Target, a fucose-specific lectin from Dothideomycetes: MGATKIRTVESTGVKLAEKCKEITKYDCSEPTWTTHQDRDEIAPPAGTVAIVVDLRNAWGSIRIYQTQNDDYVDMVGMDEKKNLVIVPWQDDWTYLCTGSPQVGCVMKK

Starting nanobody, numbered sequentially along the chain: EVQLAESGGGLVEPGGSLRLSCAASGRTDGIKAMGWGRQAPGKQRELVATITNDGTTYYVDSVKGRFTISRDNAKNTVYLQMNSLKPEDTAVYYCNAMAEIPDGWQLKSWGQGTQVTVSS

The two are predicted to dock like this:
Amino acid sequence: MGATKIRTVESTGVKLAEKCKEITKYDCSEPTWTTHQDRDEIAPPAGTVAIVVDLRNAWGSIRIYQTQNDDYVDMVGMDEKKNLVIVPWQDDWTYLCTGSPQVGCVMKK
Amino acid sequence: EVQLAESGGGLVEPGGSLRLSCAASGRTDGIKAMGWGRQAPGKQRELVATITNDGTTYYVDSVKGRFTISRDNAKNTVYLQMNSLKPEDTAVYYCNAMAEIPDGWQLKSWGQGTQVTVSS
Repeated sequence: MGATKIRTVESTGVKLAEKCKEITKYDCSEPTWTTHQDRDEIAPPAGTVAIVVDLRNAWGSIRIYQTQNDDYVDMVGMDEKKNLVIVPWQDDWTYLCTGSPQVGCVMKK
Repeated sequence: EVQLAESGGGLVEPGGSLRLSCAASGRTDGIKAMGWGRQAPGKQRELVATITNDGTTYYVDSVKGRFTISRDNAKNTVYLQMNSLKPEDTAVYYCNAMAEIPDGWQLKSWGQGTQVTVSS
């Protein structure tokens, strides 16, 4: 079973928080954006309810793995360049970056 | 920043044993887990074993019962005891650490690797 991936044309922080509330059922923060480096293996802070992946202006991907055992979960790849992709997050996930993807971290308010 | 230094690799006959060590230095207070991966020629790096701060361990199926990961809390050092070695275990073995960085993110760092060769 892979990750849930919701594609959206919404790109403002307020609208992304509203979309994340629809998906996660939490009151959601606006995303806090980070641009990652190629080959980073990274996880967002504990308590992250969703990430927003923005590949529209970057070449790259993220590959999501279960942190403890490296089992593959899913990826957000180059085929997602037209939209932002919202991924409801689980604390036991880590992702591997290719290129310099921009990722927004969404927390519960 | 976490720096990782591996040692203990070498050449060993099938059925033999080796003990790998990995010392962490730098900003070690944020380390949540340490572990070992390996990469054989022409293959992707694979996880071998992990140990978390609370002592919980994980092993890939191919090494269960033969390899043991342990940690010296006082030295920020992790060990991999490798018994009953097979030619299939031949690889460069890399230490890793998962550690907190600013704003609560966690980053995995890797060492330079140590060669293990199992051959007649």

All structures and outcomes here are model predictions, not experimental results.

## Variant 1

T52I/Y58F/W105H/K108W changed four binder residues. T52 had no lasting contact, Y58 lay against target Q68 and N69, W105 filled a largely hydrophobic patch around target I42, P44 and P45, and K108 engaged target E41 and D70. We'd expect far weaker binding than the starting design's. The model could not place the variant reliably. Shrinking the tryptophan and removing the lysine's charge were both plausible causes.

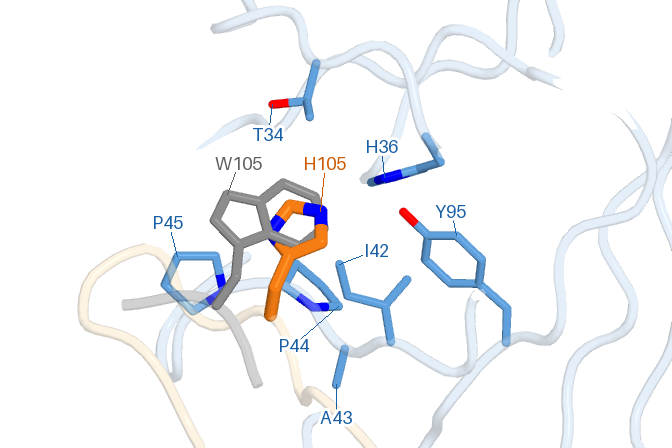
W105H overlaid on the earlier pose, with the old side chain gray, the new one orange, and target residues including H36, I42, P44 and P45 blue. Each close-up shows one of several predicted models, with close polar atoms joined by dashes; the description keeps to bonds found in a majority of the models.

## Variant 2

In T50V/T56I/Y58L/D103T, the two threonines had grazed target Q68, Y58 had met Q68 and N69, and D103 had brushed target P45. The variant was predicted to be much less able to bind. V50 and I56 lost touch, L58 kept only Q68, and T103 remained peripheral. Three aliphatic side chains in CDR2 probably suited this polar target loop poorly.

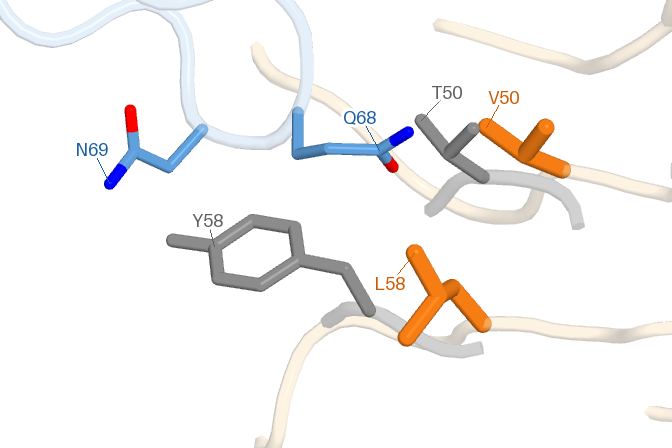
Y58L and T50V beside target Q68 and N69.

## Variant 3

G104I replaced a CDR3 glycine that skimmed target P44 and P45. The variant was expected to fall far short of the running best. No dependable pose emerged. A branched side chain may have crowded the prolines or distorted the turn presenting binder W105.

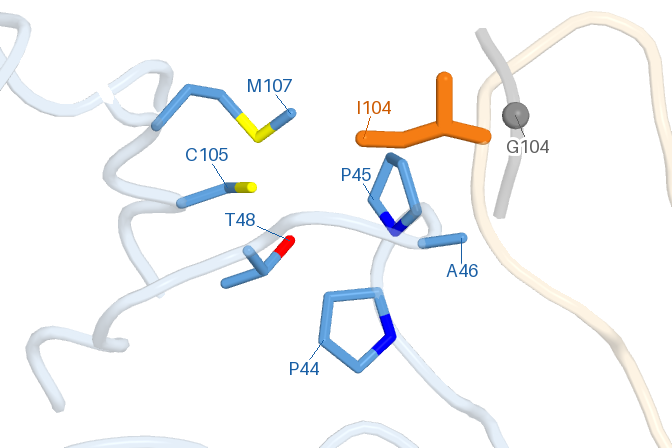
G104I overlaid on the earlier pose, near target P44, P45 and A46.

## Variant 4

Q106Y altered a residue whose backbone hydrogen-bonded to that of target A43. Predicted binding went up, making this the running best. The backbone bond persisted, while binder T50 gained a hydrogen bond to the target Q68 backbone and binder K108 a salt bridge to target E41. With the gains lying elsewhere, the tyrosine may have acted indirectly by steadying CDR3.

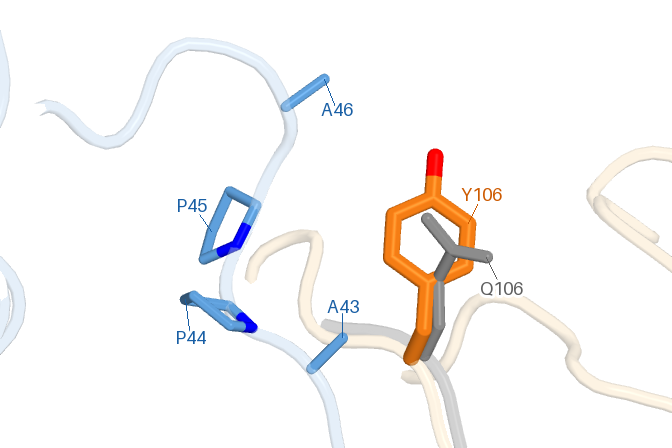
Q106Y alongside target A43 to A46.

## Variant 5

T50N/Y58I/Y106P/K108Q replaced two residues gripping the target Q68 loop and two paired with the backbone of target A43 and E41. Relative to the running best, the modelled interaction was much weaker. The pose became uncertain. Proline lacks the amide hydrogen used in strand pairing, and glutamine cannot form lysine's salt bridges, so either could have contributed.

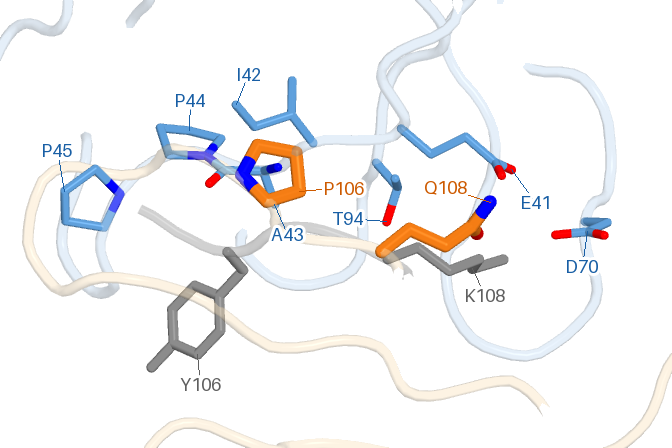
Y106P and K108Q overlaid on the earlier pose, near target E41, A43 and D70.

## Variant 6

Before T50Q/Y58L/M98T/Y106F, T50 and Y58 held the target Q68 loop, M98 rested on target T94, and Y106 paired with target A43. The computed complex was far less stable. F106 kept the backbone bond, but the other three lost their contacts, and binder L47 left target N69 and D70. Release of that loop seemed the likeliest cost.

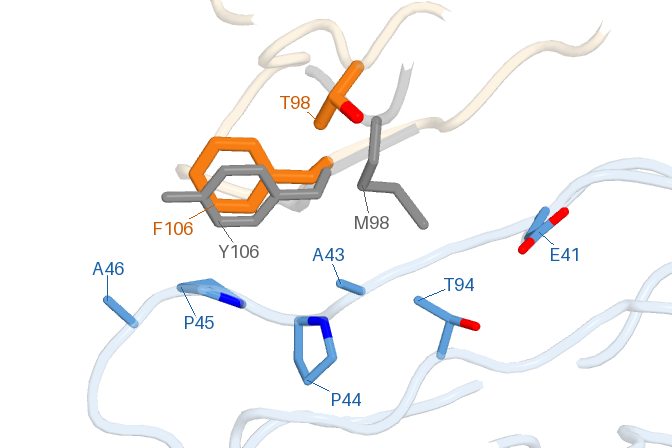
Y106F and M98T near target A43 and T94.

## Variant 7

A33Q/K108R changed a CDR1 alanine with no regular contact and the lysine bridging target E41 and D70. We'd expect stronger binding than the running best's, and both changes were carried forward. Q33 reached target T67 and Q68, hydrogen-bonding to the T67 backbone. R108 kept E41 and exchanged D70 for hydrogen bonds to target Y65 and the T67 backbone. Longer polar side chains apparently suited this region, though their contributions were not separated.

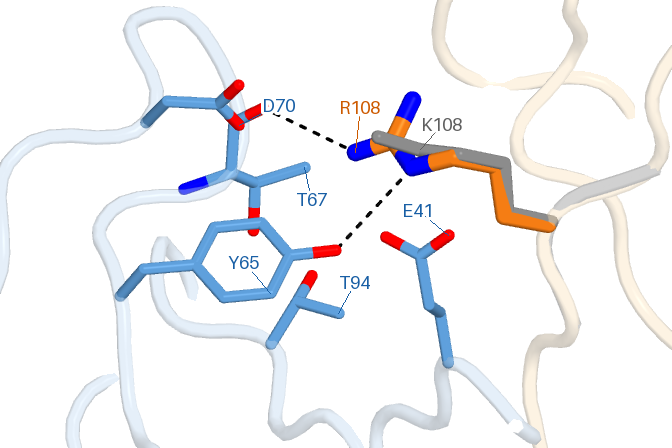
K108R among target E41, Y65, T67 and D70.

## Variant 8

For M98L/D103G/L107R/R108K, M98 had contacted target I42, A43 and T94, D103 had grazed P45, L107 had lain against D40 and I42, and R108 had bound E41, Y65 and T67. The variant was predicted to bind better and became the running best. L98 and G103 made only glancing contacts, R107 kept I42, and the restored K108 held E41 and Y65. The contacts did not explain the gain, although the added net positive charge may have complemented the target's acidic D40 and E41.

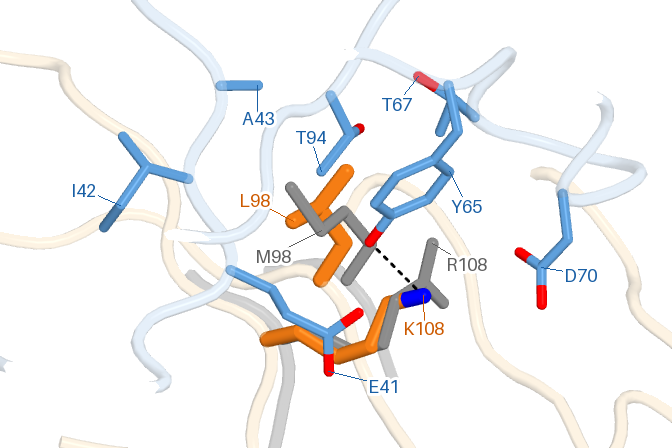
R108K and M98L near target E41, A43, Y65 and T94.

## Variant 9

Y58R/G104T replaced the tyrosine against target Q68 and N69 and the glycine beside target P44 and P45. The variant was expected to fall short of the running best. R58 retained only Q68, while T104 pressed against P45. Either the missing ring or the bulkier turn could have been responsible.

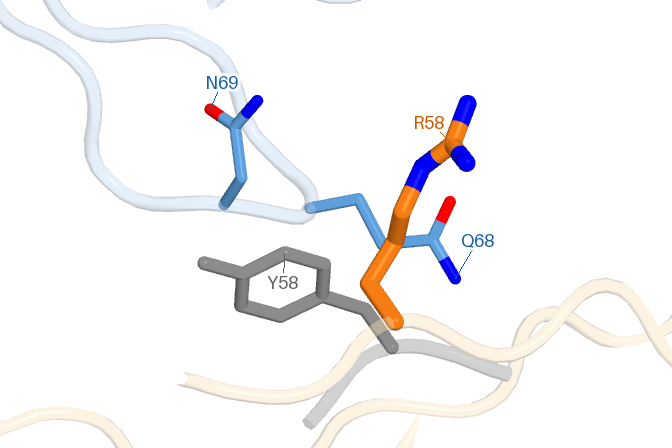
Y58R beside target Q68 and N69.

## Variant 10

Y58W enlarged the ring lying on target Q68 and N69. Predicted binding stayed about flat, and the tyrosine was retained. W58 covered both residues, and binder K108 regained its salt bridge to target D70. A flat aromatic face seemed to matter more here than the tyrosine hydroxyl.

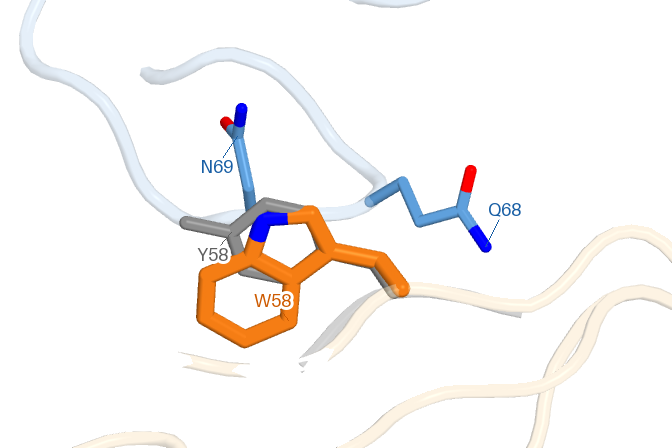
Y58W against target Q68 and N69.

## Variant 11

L98R put a charge where leucine had lightly touched target A43, T67 and T94. It made the modelled interaction much weaker. R98 settled against T67, and binder Q33 lost all its contacts with target T67 and Q68. The arginine probably displaced the glutamine, which modest gains at binder W105 and K108 did not offset.

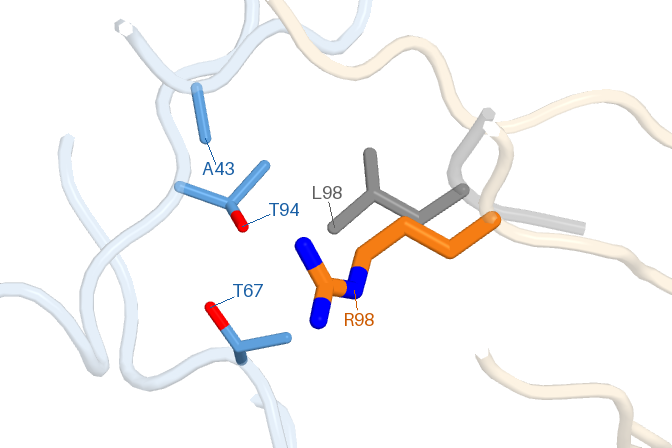
L98R near target A43, T67 and T94.

## Variant 12

T50I replaced a threonine that hydrogen-bonded to both the backbone and side chain of target Q68. The computed complex was far less stable. I50 still touched Q68 but could make neither bond, and binder Q33, T56 and Y58 all lost their hold on that residue. The small hydroxyl-bearing side chain appeared to organize the whole cluster.

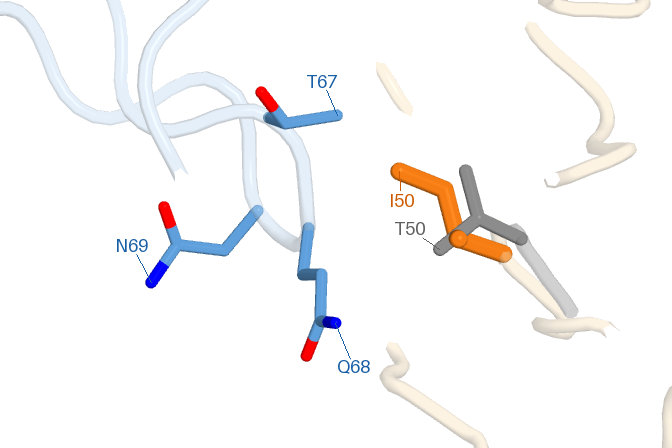
T50I beside target T67, Q68 and N69.

## Variant 13

In T50Q/T52R/W105D/Y106L, T50 had bonded to target Q68, T52 had grazed it, and Y106 had paired with target A43. W105 had filled its patch and by now also hydrogen-bonded to target T34. We'd expect far weaker binding than the running best's. The model found no convincing arrangement. Aspartate was a poor chemical match for the tryptophan's site, though losing T50 could also have mattered.

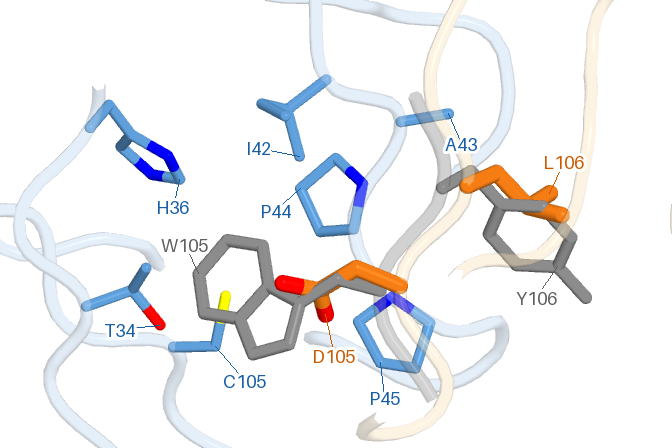
W105D and Y106L with target T34, I42, A43, P44 and P45.

## Variant 14

T56G/Y58L/G104S/K108R changed T56 and Y58 at the target Q68 loop, G104 by the target prolines, and K108 at target E41 and Y65. The variant was predicted to be less able to bind. G56 lost the hydrogen bond to Q68, R108 lost Y65, and binder Q33 disengaged, although L58 kept both its partners and S104 met P45. Several small losses probably added up.

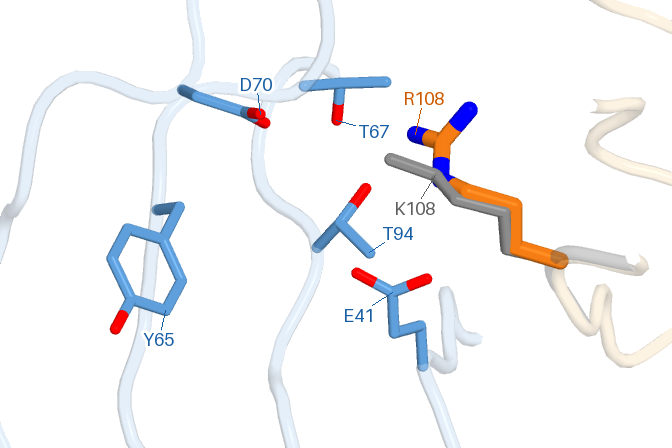
K108R among target E41, Y65, T67 and D70.

## Variant 15

Before T57K/W105Y/Y106H/R107I, T57 brushed target Q68, W105 occupied its patch, and Y106 and R107 lay along target A43 and I42. The variant was expected to fall well short of the running best. The pose shifted, bringing the binder's N-terminus to target Q37 and detaching binder Q33. Y105 reached neither T34 nor H36 on the target, suggesting that a single ring filled the site incompletely, though the other changes may have shared the blame.

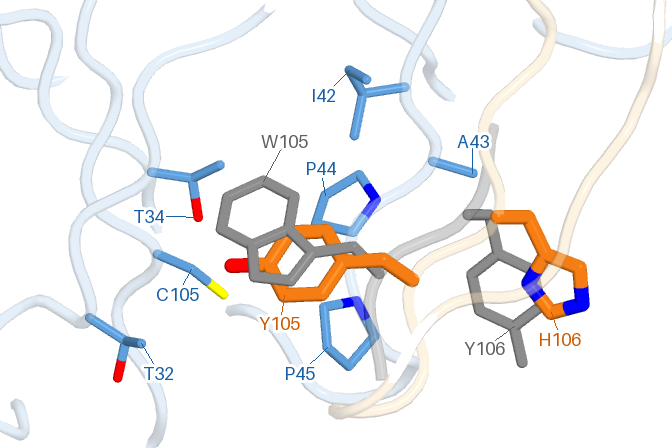
W105Y and Y106H near target T34, I42, A43, P44 and P45.

## Variant 16

Y58T put a small polar residue in place of the ring on target Q68 and N69. Predicted binding went down. T58 touched both and even added a hydrogen bond to Q68, which apparently could not replace the broad aromatic surface.

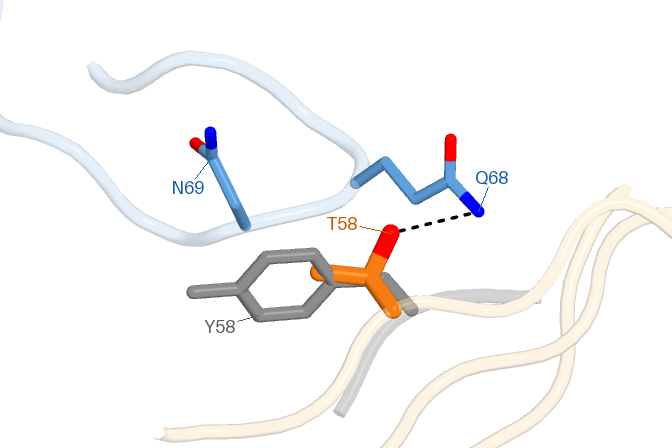
Y58T beside target Q68 and N69.

## Variant 17

T50H/L98I changed the threonine bonded to target Q68 and the leucine near target A43, T67 and T94. The modelled interaction was much weaker than the running best's. H50 preserved the hydrogen bonds and I98 only grazed T67. Binder Q33 gained a bond to Q68 but lost its close fit against the loop and its bond to T67. Either the larger ring or isoleucine's branching may have dislodged it.

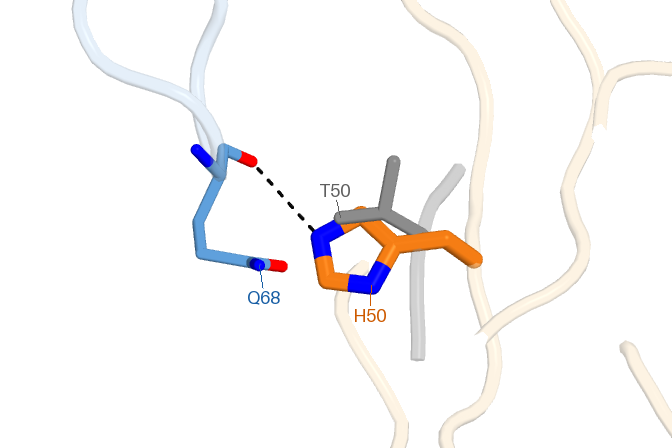
T50H against target Q68.

## Variant 18

T52R lengthened a residue at the fringe of target Q68. The computed complex was about equally stable, so the threonine stayed. R52 made fuller contact with Q68 but added no hydrogen bond or salt bridge, consistent with a tolerant position at the rim.

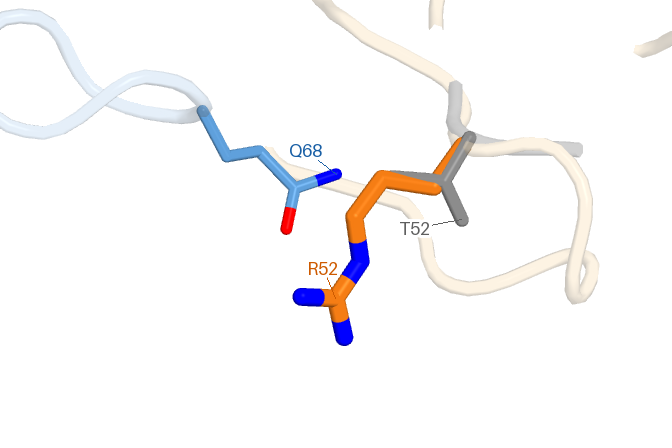
T52R beside target Q68.

## Variant 19

In Y58W/L98S/W105R/Y106H, Y58 had covered target Q68 and N69, L98 had skimmed T67 and its surroundings, W105 had filled the patch by I42, and Y106 had paired with A43. We'd expect far weaker binding than the running best's. The variant could not be positioned with any certainty. Since Y58W alone was tolerated, suspicion fell on CDR3, particularly the charge replacing W105.

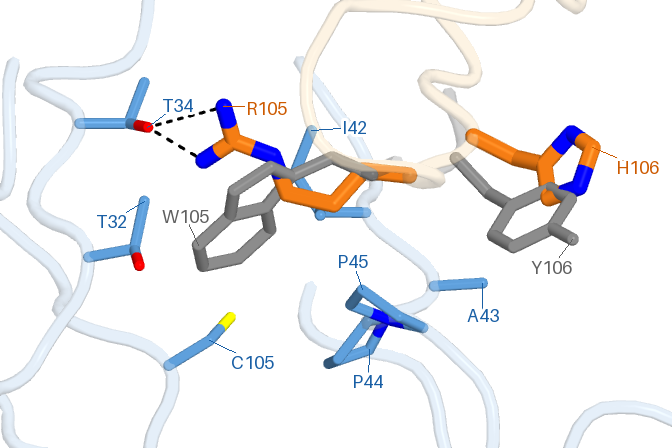
W105R and Y106H with target T34, I42, A43, P44 and P45.

## The best design and what the target wants

Variant 8 was the best overall, carrying A33Q/M98L/D103G/Q106Y/L107R relative to the start. It had a confidently modelled interface and was predicted to bind far better than the starting nanobody.

Final sequence: EVQLAESGGGLVEPGGSLRLSCAASGRTDGIKQMGWGRQAPGKQRELVATITNDGTTYYVDSVKGRFTISRDNAKNTVYLQMNSLKPEDTAVYYCNALAEIPGGWYRKSWGQGTQVTVSS

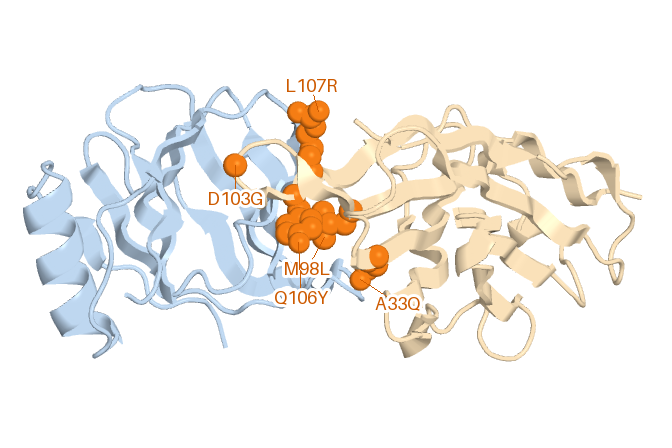
The final complex, with the target pale blue, the binder pale orange, and side chains that differ from the start as orange spheres.

The predictions favor a binder that holds two neighboring features. Along target E41 to P45, they favor backbone pairing through binder positions 106 and 108, with tyrosine at 106 and a positive side chain at 108 to meet E41. Binder W110 added another hydrogen bond to E41. They also favor glycine at 104 and tryptophan at 105, spanning target T34, H36, I42, P44, P45 and C105. Every variant replacing that tryptophan fared far worse, although it was never changed alone.

At the target's T67 to D70 loop, the predictions favor glutamine at binder 33, threonines at 50 and 56 for hydrogen bonding, and tyrosine or tryptophan at 58, with framework L47 alongside. Position 52 accepted arginine without benefit. The changes to avoid are isoleucine at 104 or 50, a small side chain at 58, and arginine at 98, where a new contact came at the expense of Q33's existing ones.